Side-chain changes in a minibinder designed against TsaE

The starting design was a 94-residue minibinder laid along an exposed strand of TsaE, a tRNA threonylcarbamoyladenosine biosynthesis protein from Pseudomonadota. All structures and outcomes here came from computational prediction and may not reflect real binding.

Target sequence: MNIKSENEMMATARDLGKVVRDQVYENYVIFLEGDLGAGKTTFVKGFMKGMEFKEVVNSPTFSLIERIDLEKHYVFHIDLYRINNKSELFELDLHEEAYLDKPSIHLIEWPQKGEDVILSPDLKINFKRVKNPNHREIFFEDFSNKLGNNLFSI

Starting binder sequence: GRVTIDQEDADGTRRRTTYKPDSAEEVAEVIAELAEHREERGITRDVMFALMDAAGLTEDEEAAIGRDVLGLTDAEVRRLRRAGRAYLRRVRAQ

Backbone model:
């Protein structure tokens, strides 16, 4: 999928967020894979708008885990970029969803940093920069098929 | 160090954020970001000082951030450092 602007990235992410908000009533894990500046945080912002979150999504500069309590879901935004070793991961409560009273949606940036510790993905989104600096390519890999045909309507 | 803050946004949405700043400079960047969005997020200056204390900053480092990033007087810094420690005591007692 070719993305031609930040606004188009936001709109695509918002559409996915709406699908997840309306169709997912169980825990769901999304991996966001790609280099710095590939559009992952912009995607998170759009996704959160699709989930009906209207406030400021944090810059990920030094935010490691953010849990947002929405009406029907908890949303965890996790950025593992700054994790240097697996003992740091083990000291984090990356499985808090086991204690919560609503389904949890996990958005995990840099998931390869946590491969032996973090939740398995339902969906991977791969972000690539291309020759045009204003464009991006994104590619979905659906592992759990929990969204079914709704993913293809994005 | 790792620092966790519980807060309620202006619209009543609750969130919990864990930060991992590794230097006083990184703490200063977190504080600047929080200050930029302070009213929207409903975060108070005593919570910002609680974050600096929990991150292990020295008195001089906290004062420098209070002065240079938040534009506070020395008297305000002293008051807010005290309030930040009180906040941490309340949170840890829960």
């Amino acid at each position: 999928m070719n993305i031609k602007s930040e606004n188009e990235m936001m709109a695509t992410a918002r559409d996915l967020g709406k699908v997840v908000r309306d169709q997912v009533y169980e825990n769901y894990v999304i991996f966001l894979e790609g280099d710095l500046g590939a559009g992952k945080t912009t995607f998170v912002k759009g996704f959160m708008k699709g989930m009906e979150f209207k406030e400021v999504v944090n810059s990920p500069t030094f935010s490691l885990i953010e849990r947002i309590d929405l009406e029907k879901h908890y949303v965890f935004h996790i950025d593992l970029y700054r994790i240097n070793n697996k003992s740091e991961l083990f000291e984090l409560d990356l499985h808090e969803e086991a204690y919560l009273d609503k389904p949890s949606i996990h958005l995990i940036e840099w998931p390869q940093k946590g491969e032996d510790v973090i939740l398995s993905p339902d969906l991977k989104i791969n972000f690539k920069r291309v020759k045009n600096p204003n464009h991006r390519e994104i590619f979905f890999e659906d592992f759990s098929n929990k969204l079914g045909n709704n993913l293809f309507s994005i | 160090g790792r620092v966790t803050i519980d807060q309620e946004d202006a619209d009543g949405t609750r969130r919990r954020t864990t930060y991992k700043p590794d230097s006083a400079e990184e703490v200063a960047e977190v504080i600047a970001e929080l200050a930029e969005h302070r009213e929207e997020r409903g975060i108070t200056r005593d919570v910002m000082f609680a974050l600096m204390d929990a991150a292990g900053l020295t008195e001089d480092e906290e004062a420098a951030i209070g002065r240079d990033v938040l534009g506070l007087t020395d008297a305000e810094v002293r008051r807010l450092r005290r309030a930040g420690r009180a906040y941490l005591r309340r949170v840890r007692a829960q």

The binder's second strand, from Arg14 to Lys20, formed backbone hydrogen bonds along target Phe62 to Asp69. Binder Arg15, Arg16 and Lys20 made salt bridges with target Glu66, Glu96 and Glu88, respectively. The binder's first helix covered target Phe62 with Glu26, Glu29 and Val30, while its first strand placed Arg2 against target Glu91 and Leu92. Each candidate was made from, and compared with, the template: the best design up to that point, initially the starting one. All changes were to the binder.

1. Arg2Tyr + Glu29Trp ranked level with the template and was not kept. In the first strand, Tyr2 retained the arginine's contacts with target Glu91 and Leu92, added Leu64 and Glu88, and hydrogen-bonded to the Glu88 backbone. In the first helix, Trp29 lay on target Phe62 as the glutamate had. The wider contact at position 2 brought the pair no net gain.

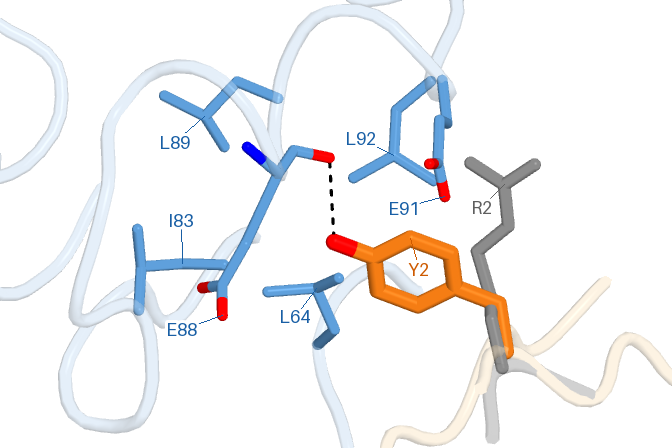
Arg2Tyr near target Leu64, Glu88, Glu91 and Leu92, with the old side chain in gray, the new one in orange and target residues in blue. Dashes in these pictures mark polar contacts in a single prediction; some don't hold up in repeat predictions, and the text doesn't count them.

2. Glu33Ala left the rank essentially unchanged, and the template stayed. This first-helix glutamate had touched target Ser59 and hydrogen-bonded to its backbone, whereas alanine made no lasting contact. That bond appeared dispensable, although a new salt bridge from binder Arg14 to target Asp69 may have offset its loss.

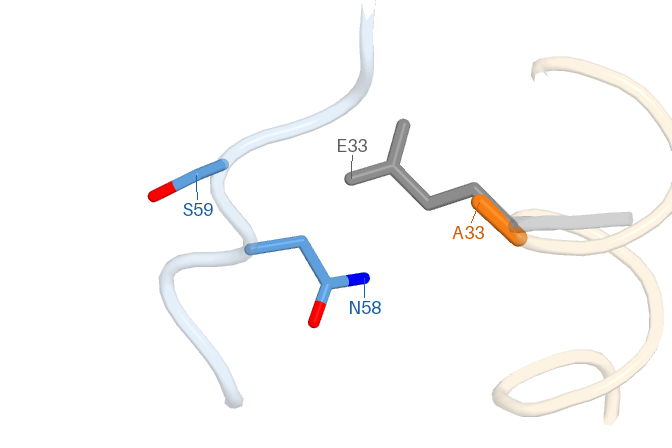
Glu33Ala beside target Asn58 and Ser59.

3. Arg92Ala ranked neither higher nor lower and was set aside. Position 92 lay in the binder's fourth helix, where neither side chain engaged the target steadily.

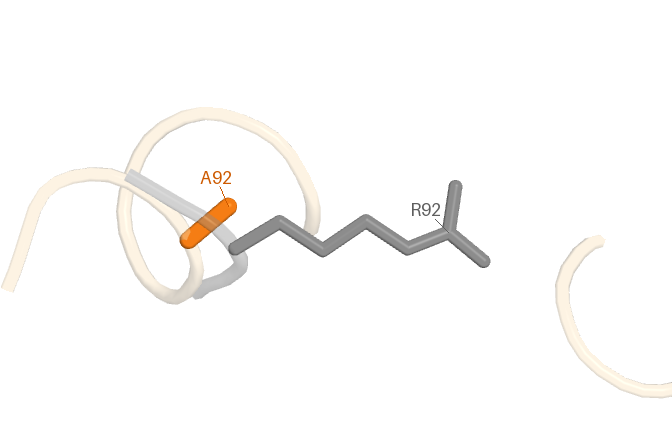
Arg92Ala, with no target residue near enough to be shown.

4. Glu26Leu + Glu33Ser ranked lower. Leu26 still rested on target Phe62 and touched Arg82, but could not form the glutamate's salt bridge with that arginine. Ser33 lost the bond to target Ser59 and only grazed Asn58. Since alanine had been tolerated at position 33, the missing salt bridge was the likelier cause, though it was not tested alone.

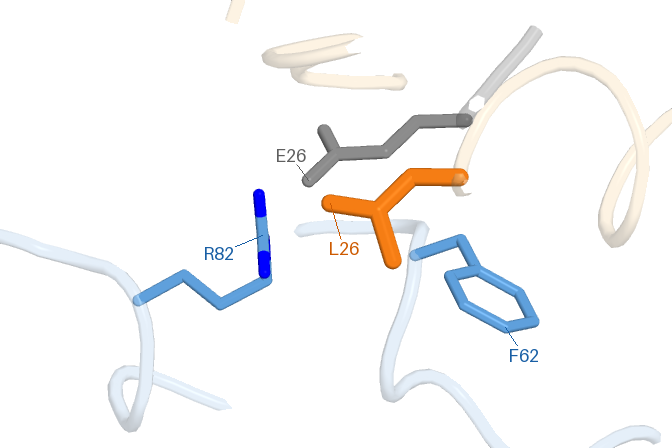
Glu26Leu beside target Phe62 and Arg82.

5. Arg2Phe + Asp11Ser ranked higher and became the template. Phe2 spread over target Leu64, Glu88, Glu91 and Leu92, a patch where leucines and the carbon stems of glutamates can accommodate a ring. In a binder loop, Ser11 gave up the aspartate's contacts with target Glu55, including a backbone hydrogen bond, but also removed a close pairing of negative charges. Tyrosine had covered the same patch in candidate 1 without a gain, so charge relief may have mattered, but the two changes were not separated.

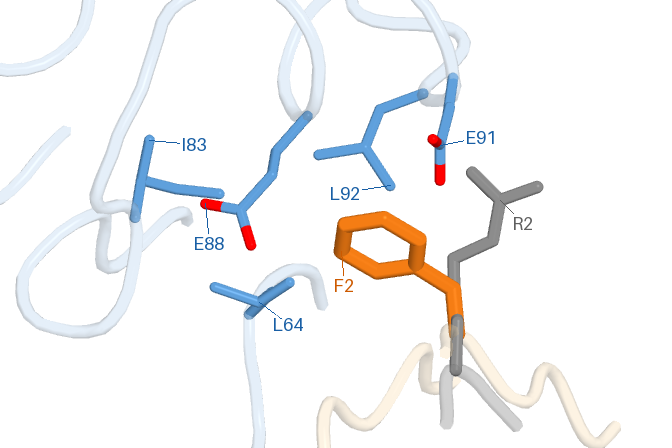
Arg2Phe among target Leu64, Glu88, Glu91 and Leu92.

6. With Val30Asn, the candidate ranked lower. Valine had offered target Phe62 a compact hydrophobic surface. Asparagine touched both target Thr61 and Phe62, but its helix neighbours, binder Glu26 and Glu29, lost contact with the ring. A polar amide probably suited this aromatic surface poorly.

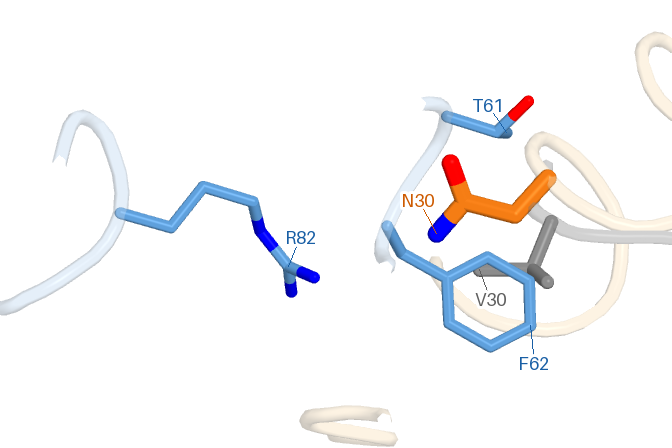
Val30Asn near target Thr61, Phe62 and Arg82, with the old binder laid onto the new pose.

7. Thr18Ile + Val30Asn ranked far lower. In the second strand, Ile18 preserved the backbone bonds to target Leu64 and Ile65 and added side-chain contact with Ile65 and Leu92. Asn30 again met target Phe62, and binder Glu26 again lost it. The drop exceeded that for Val30Asn alone, so isoleucine offered no rescue in this setting, and its added contacts did not explain the further fall.

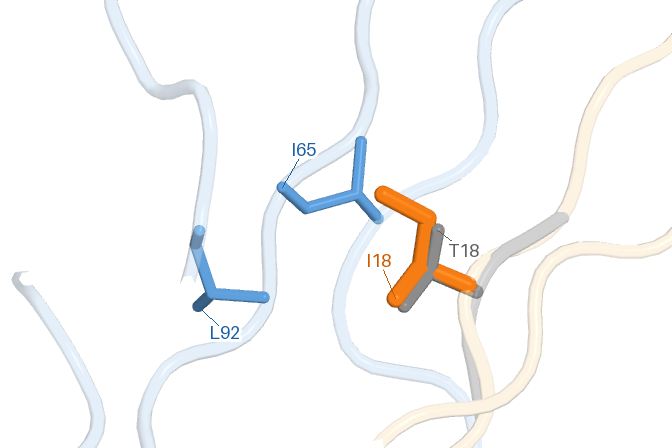
Thr18Ile beside target Ile65 and Leu92.

8. Phe2Leu + Tyr19Phe ranked below the template. Leu2 reached only target Glu91 and Leu92, leaving the Leu64 and Glu88 contacts unfilled. In the second strand, Phe19 retained the tyrosine's contacts with target Phe62 and Ser63. The reduced coverage at position 2 was the more evident loss, although either change could have contributed.

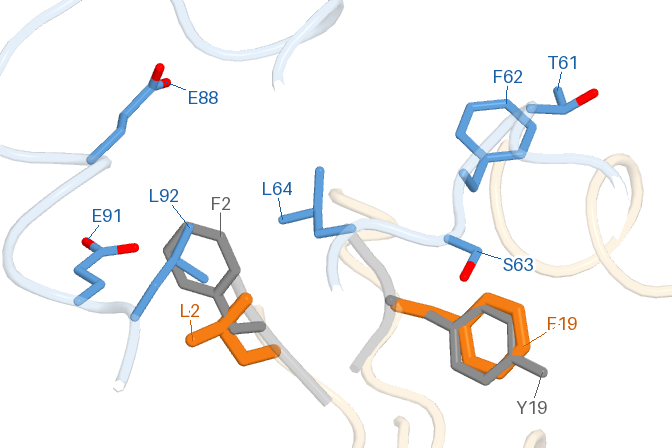
Phe2Leu and Tyr19Phe near target Phe62, Ser63, Leu64, Glu88, Glu91 and Leu92.

9. Pro21Leu ranked higher and was carried forward. The proline at the end of the second strand had made no stable target contact, whereas leucine settled against target Phe62. Binder Tyr19 also gained target Pro60, and the Lys20 side chain hydrogen-bonded to the backbone of target Arg82. This single change probably helped by enclosing Phe62 with more hydrophobic surface, and perhaps by lifting proline's constraint on the strand.

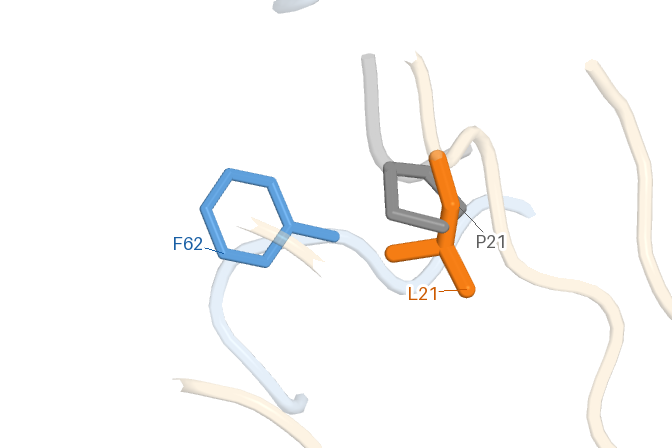
Pro21Leu beside target Phe62.

10. Thr17Lys + Tyr19Phe + Glu33Trp + Glu40Lys ranked much lower. Lys17 exchanged a hydrogen bond with target Glu66 for a salt bridge, while Phe19 lost target Pro60. In the first helix, Trp33 contacted target Asn58, Ser59 and Phe62 in place of Pro60, and position 40 remained marginal. Binder Lys20 lost its backbone pairing with target Phe62, and Arg14 its salt bridge with target Asp69. The larger side chains may have disturbed the strand pairing, but no single cause could be assigned.

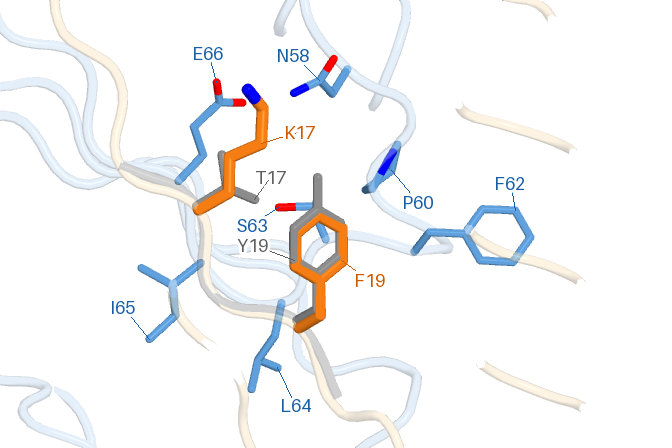
Tyr19Phe and Thr17Lys near target Pro60, Phe62, Ser63 and Glu66.

11. A large fall in rank followed Ser11Thr + Arg15Leu + Arg16His + Lys20Arg. Leu15 lay against target Phe53 and Ile68 but lost the salt bridge with Glu66. His16 hydrogen-bonded to target Arg67 but lost the bridge with Glu96. Arg20 kept the bridge with target Glu88 while giving up the bonds to Arg82, and Thr11 rested on target Glu55. The combined loss of polar links along the strand was a plausible cause.

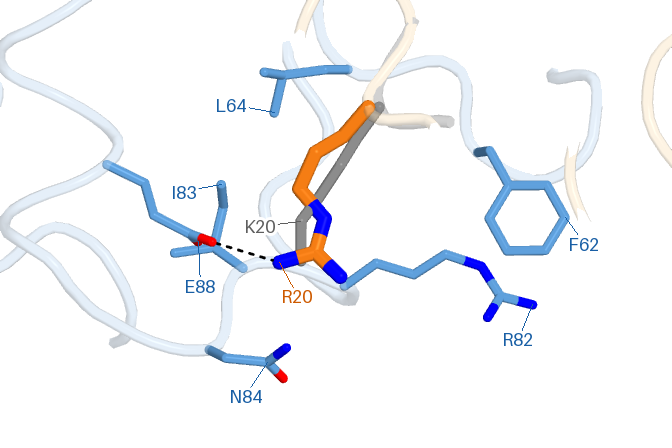
Lys20Arg near target Phe62, Arg82 and Glu88.

12. Asp6Glu + Thr18Ile + Tyr19Phe + Glu29Gln ranked higher, and all four changes entered the template. Ile18 added a hydrophobic contact with target Ile65 to the existing backbone bonds. Phe19 retained target Pro60, Phe62 and Ser63, Gln29 stayed on Phe62, and Glu6, in the first strand, remained clear of the target. Binder Leu34 gained target Pro60, and Thr17 fitted more closely against target Glu66. Better packing may have accounted for the rise, but Ile18 and Phe19 had both appeared in lower-ranking candidates, so any benefit seemed to depend on context.

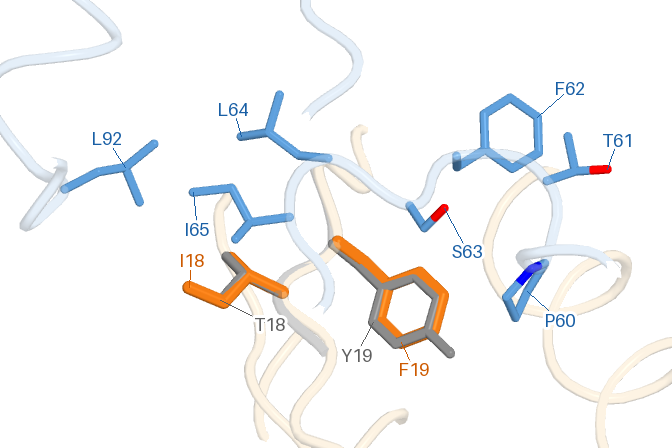
Tyr19Phe and Thr18Ile along target Pro60, Phe62, Ser63, Leu64 and Ile65.

13. Arg15Asn + Arg16Trp ranked lower. Asn15 made only glancing contacts, losing the arginine's fit against target Phe53 and its salt bridge with Glu66. Trp16 kept the backbone pairing with target Arg67 and removed a like-charge contact with it, but forfeited the bridge with Glu96. Binder Thr17 also lost its hydrogen bond to target Glu66. As in candidate 11, replacing both arginines left these target glutamates without their charged partners.

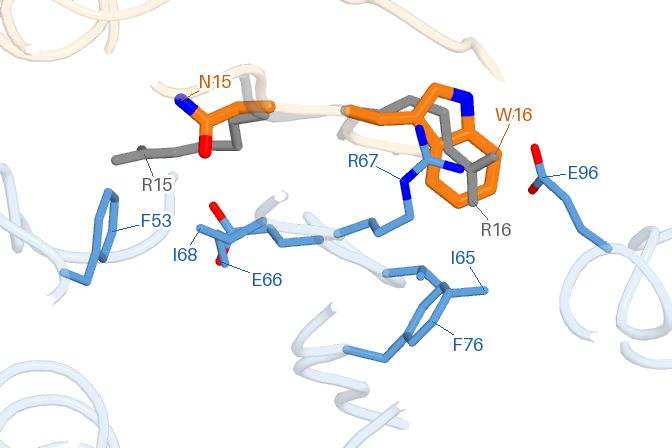
Arg16Trp and Arg15Asn near target Phe53, Glu66, Arg67 and Glu96.

14. Ile31Val made no appreciable difference to the rank and was not adopted. Although it neighboured Val30 in the first helix, position 31 had no sustained target contact before or after.

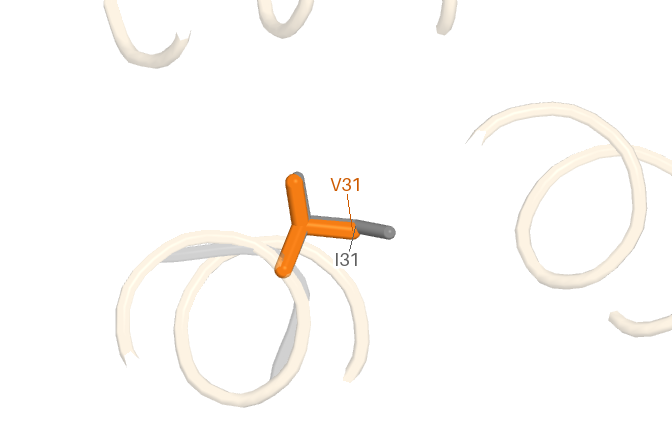
Ile31Val, with no target residue within drawing distance.

15. Arg16Asp + Glu33Tyr ranked far below the template. Asp16 turned the like-charge contact with target Arg67 into a salt bridge, but abandoned target Glu96. Tyr33 lay on target Phe62, losing the hydrogen bonds that the glutamate now made to Thr61. Binder Arg15 lost its bridge with target Glu66, and Lys20 its backbone pairing with target Phe62. That pairing had also opened in the candidate containing Trp33, suggesting that a large ring here might crowd the site.

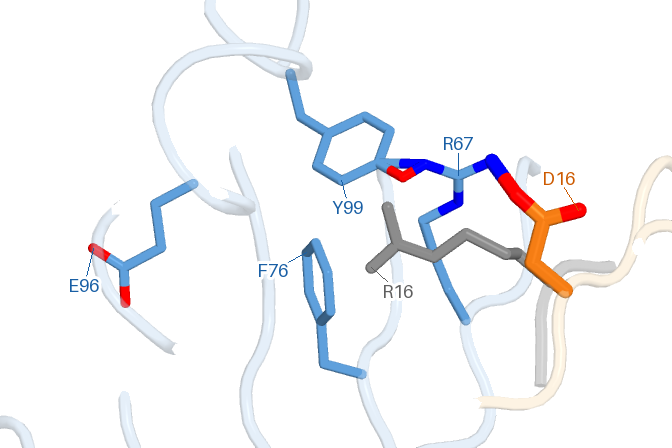
Arg16Asp near target Arg67 and Glu96.

16. Arg16Lys + Ile18Val + Val30Ile + Arg41Gln also ranked far lower. Lys16 and Val18 reproduced their predecessors' contacts, including the salt bridge with target Glu96. Ile30, however, met target Pro60 and Thr61 instead of Phe62. Farther along the first helix, Gln41 only brushed the target loop where arginine had lain against Val57 and Pro60. Binder Arg15 lost target Phe53, and Thr17 its bond to target Glu66. A shifted helix was one possible explanation, though no change was isolated.

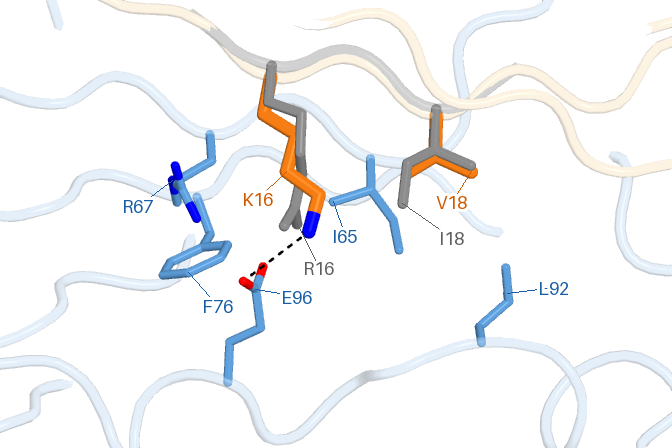
Arg16Lys and Ile18Val near target Ile65, Arg67, Leu92 and Glu96.

17. The rank held about steady with Thr13Val, and the template was retained. At the start of the second strand, valine kept the contact with target Phe53 and added Leu70. The extra hydrophobic contact brought no clear benefit.

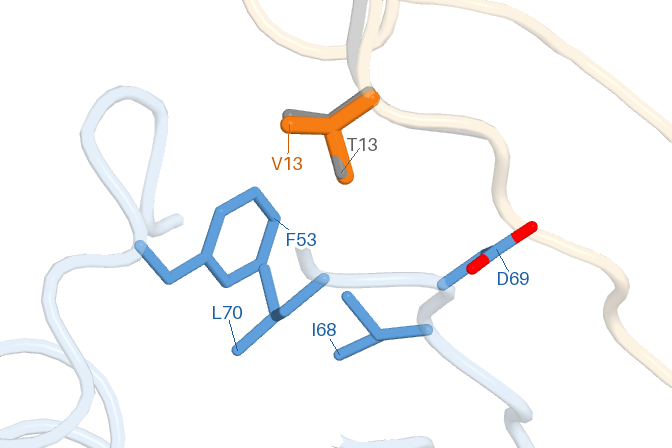
Thr13Val near target Phe53 and Leu70.

18. Val30Asn, made on the current template, ranked far lower. Asn30 still touched target Phe62, but binder Lys20 lost its backbone pairing with that residue and Phe19 lost target Pro60. Together with candidate 6, this suggested that a polar side chain here unsettled the surrounding interface even while remaining in contact.

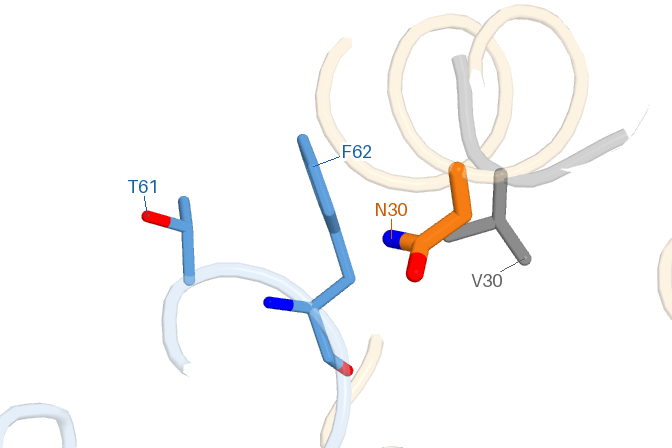
Val30Asn beside target Thr61 and Phe62.

The best design overall was candidate 12, which carried Arg2Phe + Asp6Glu + Asp11Ser + Thr18Ile + Tyr19Phe + Pro21Leu + Glu29Gln. It ranked far higher than the starting design, and its interface was predicted with confidence.

Final binder sequence: GFVTIEQEDASGTRRRTIFKLDSAEEVAQVIAELAEHREERGITRDVMFALMDAAGLTEDEEAAIGRDVLGLTDAEVRRLRRAGRAYLRRVRAQ

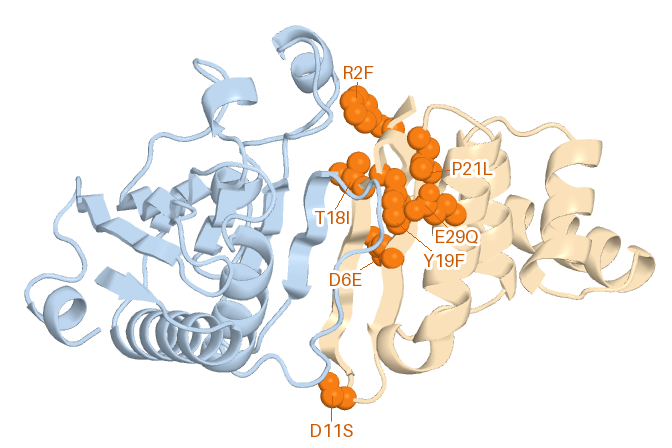
The final complex, with the target in pale blue, the binder in pale orange and side chains that differ from the start as orange spheres.

The predictions favored a binder strand paired along target Phe62 to Asp69, with hydrophobic side chains gathered around Phe62. The clearest evidence, from single changes, was for leucine over proline at binder position 21 and valine over asparagine at position 30. Phe19 completed this cluster, Ile18 lay on target Ile65, and Phe2 covered the patch around target Leu64 and Leu92, although these three were supported only in combination with other changes.

Around this core, the higher-ranking designs kept binder Arg15, Arg16 and Lys20 opposite target Glu66, Glu96 and Glu88, and binder Glu26 opposite target Arg82. They also had neutral serine at binder position 11, near target Glu55. The predictions disfavored asparagine at position 30 and combinations that removed those salt bridges, shrank Phe2 to leucine or put a large ring at position 33. The substitutions tried at binder positions 13, 31 and 92 made little difference, and extra contacts were no guarantee of a higher rank, particularly when the backbone pairing with target Phe62 was lost.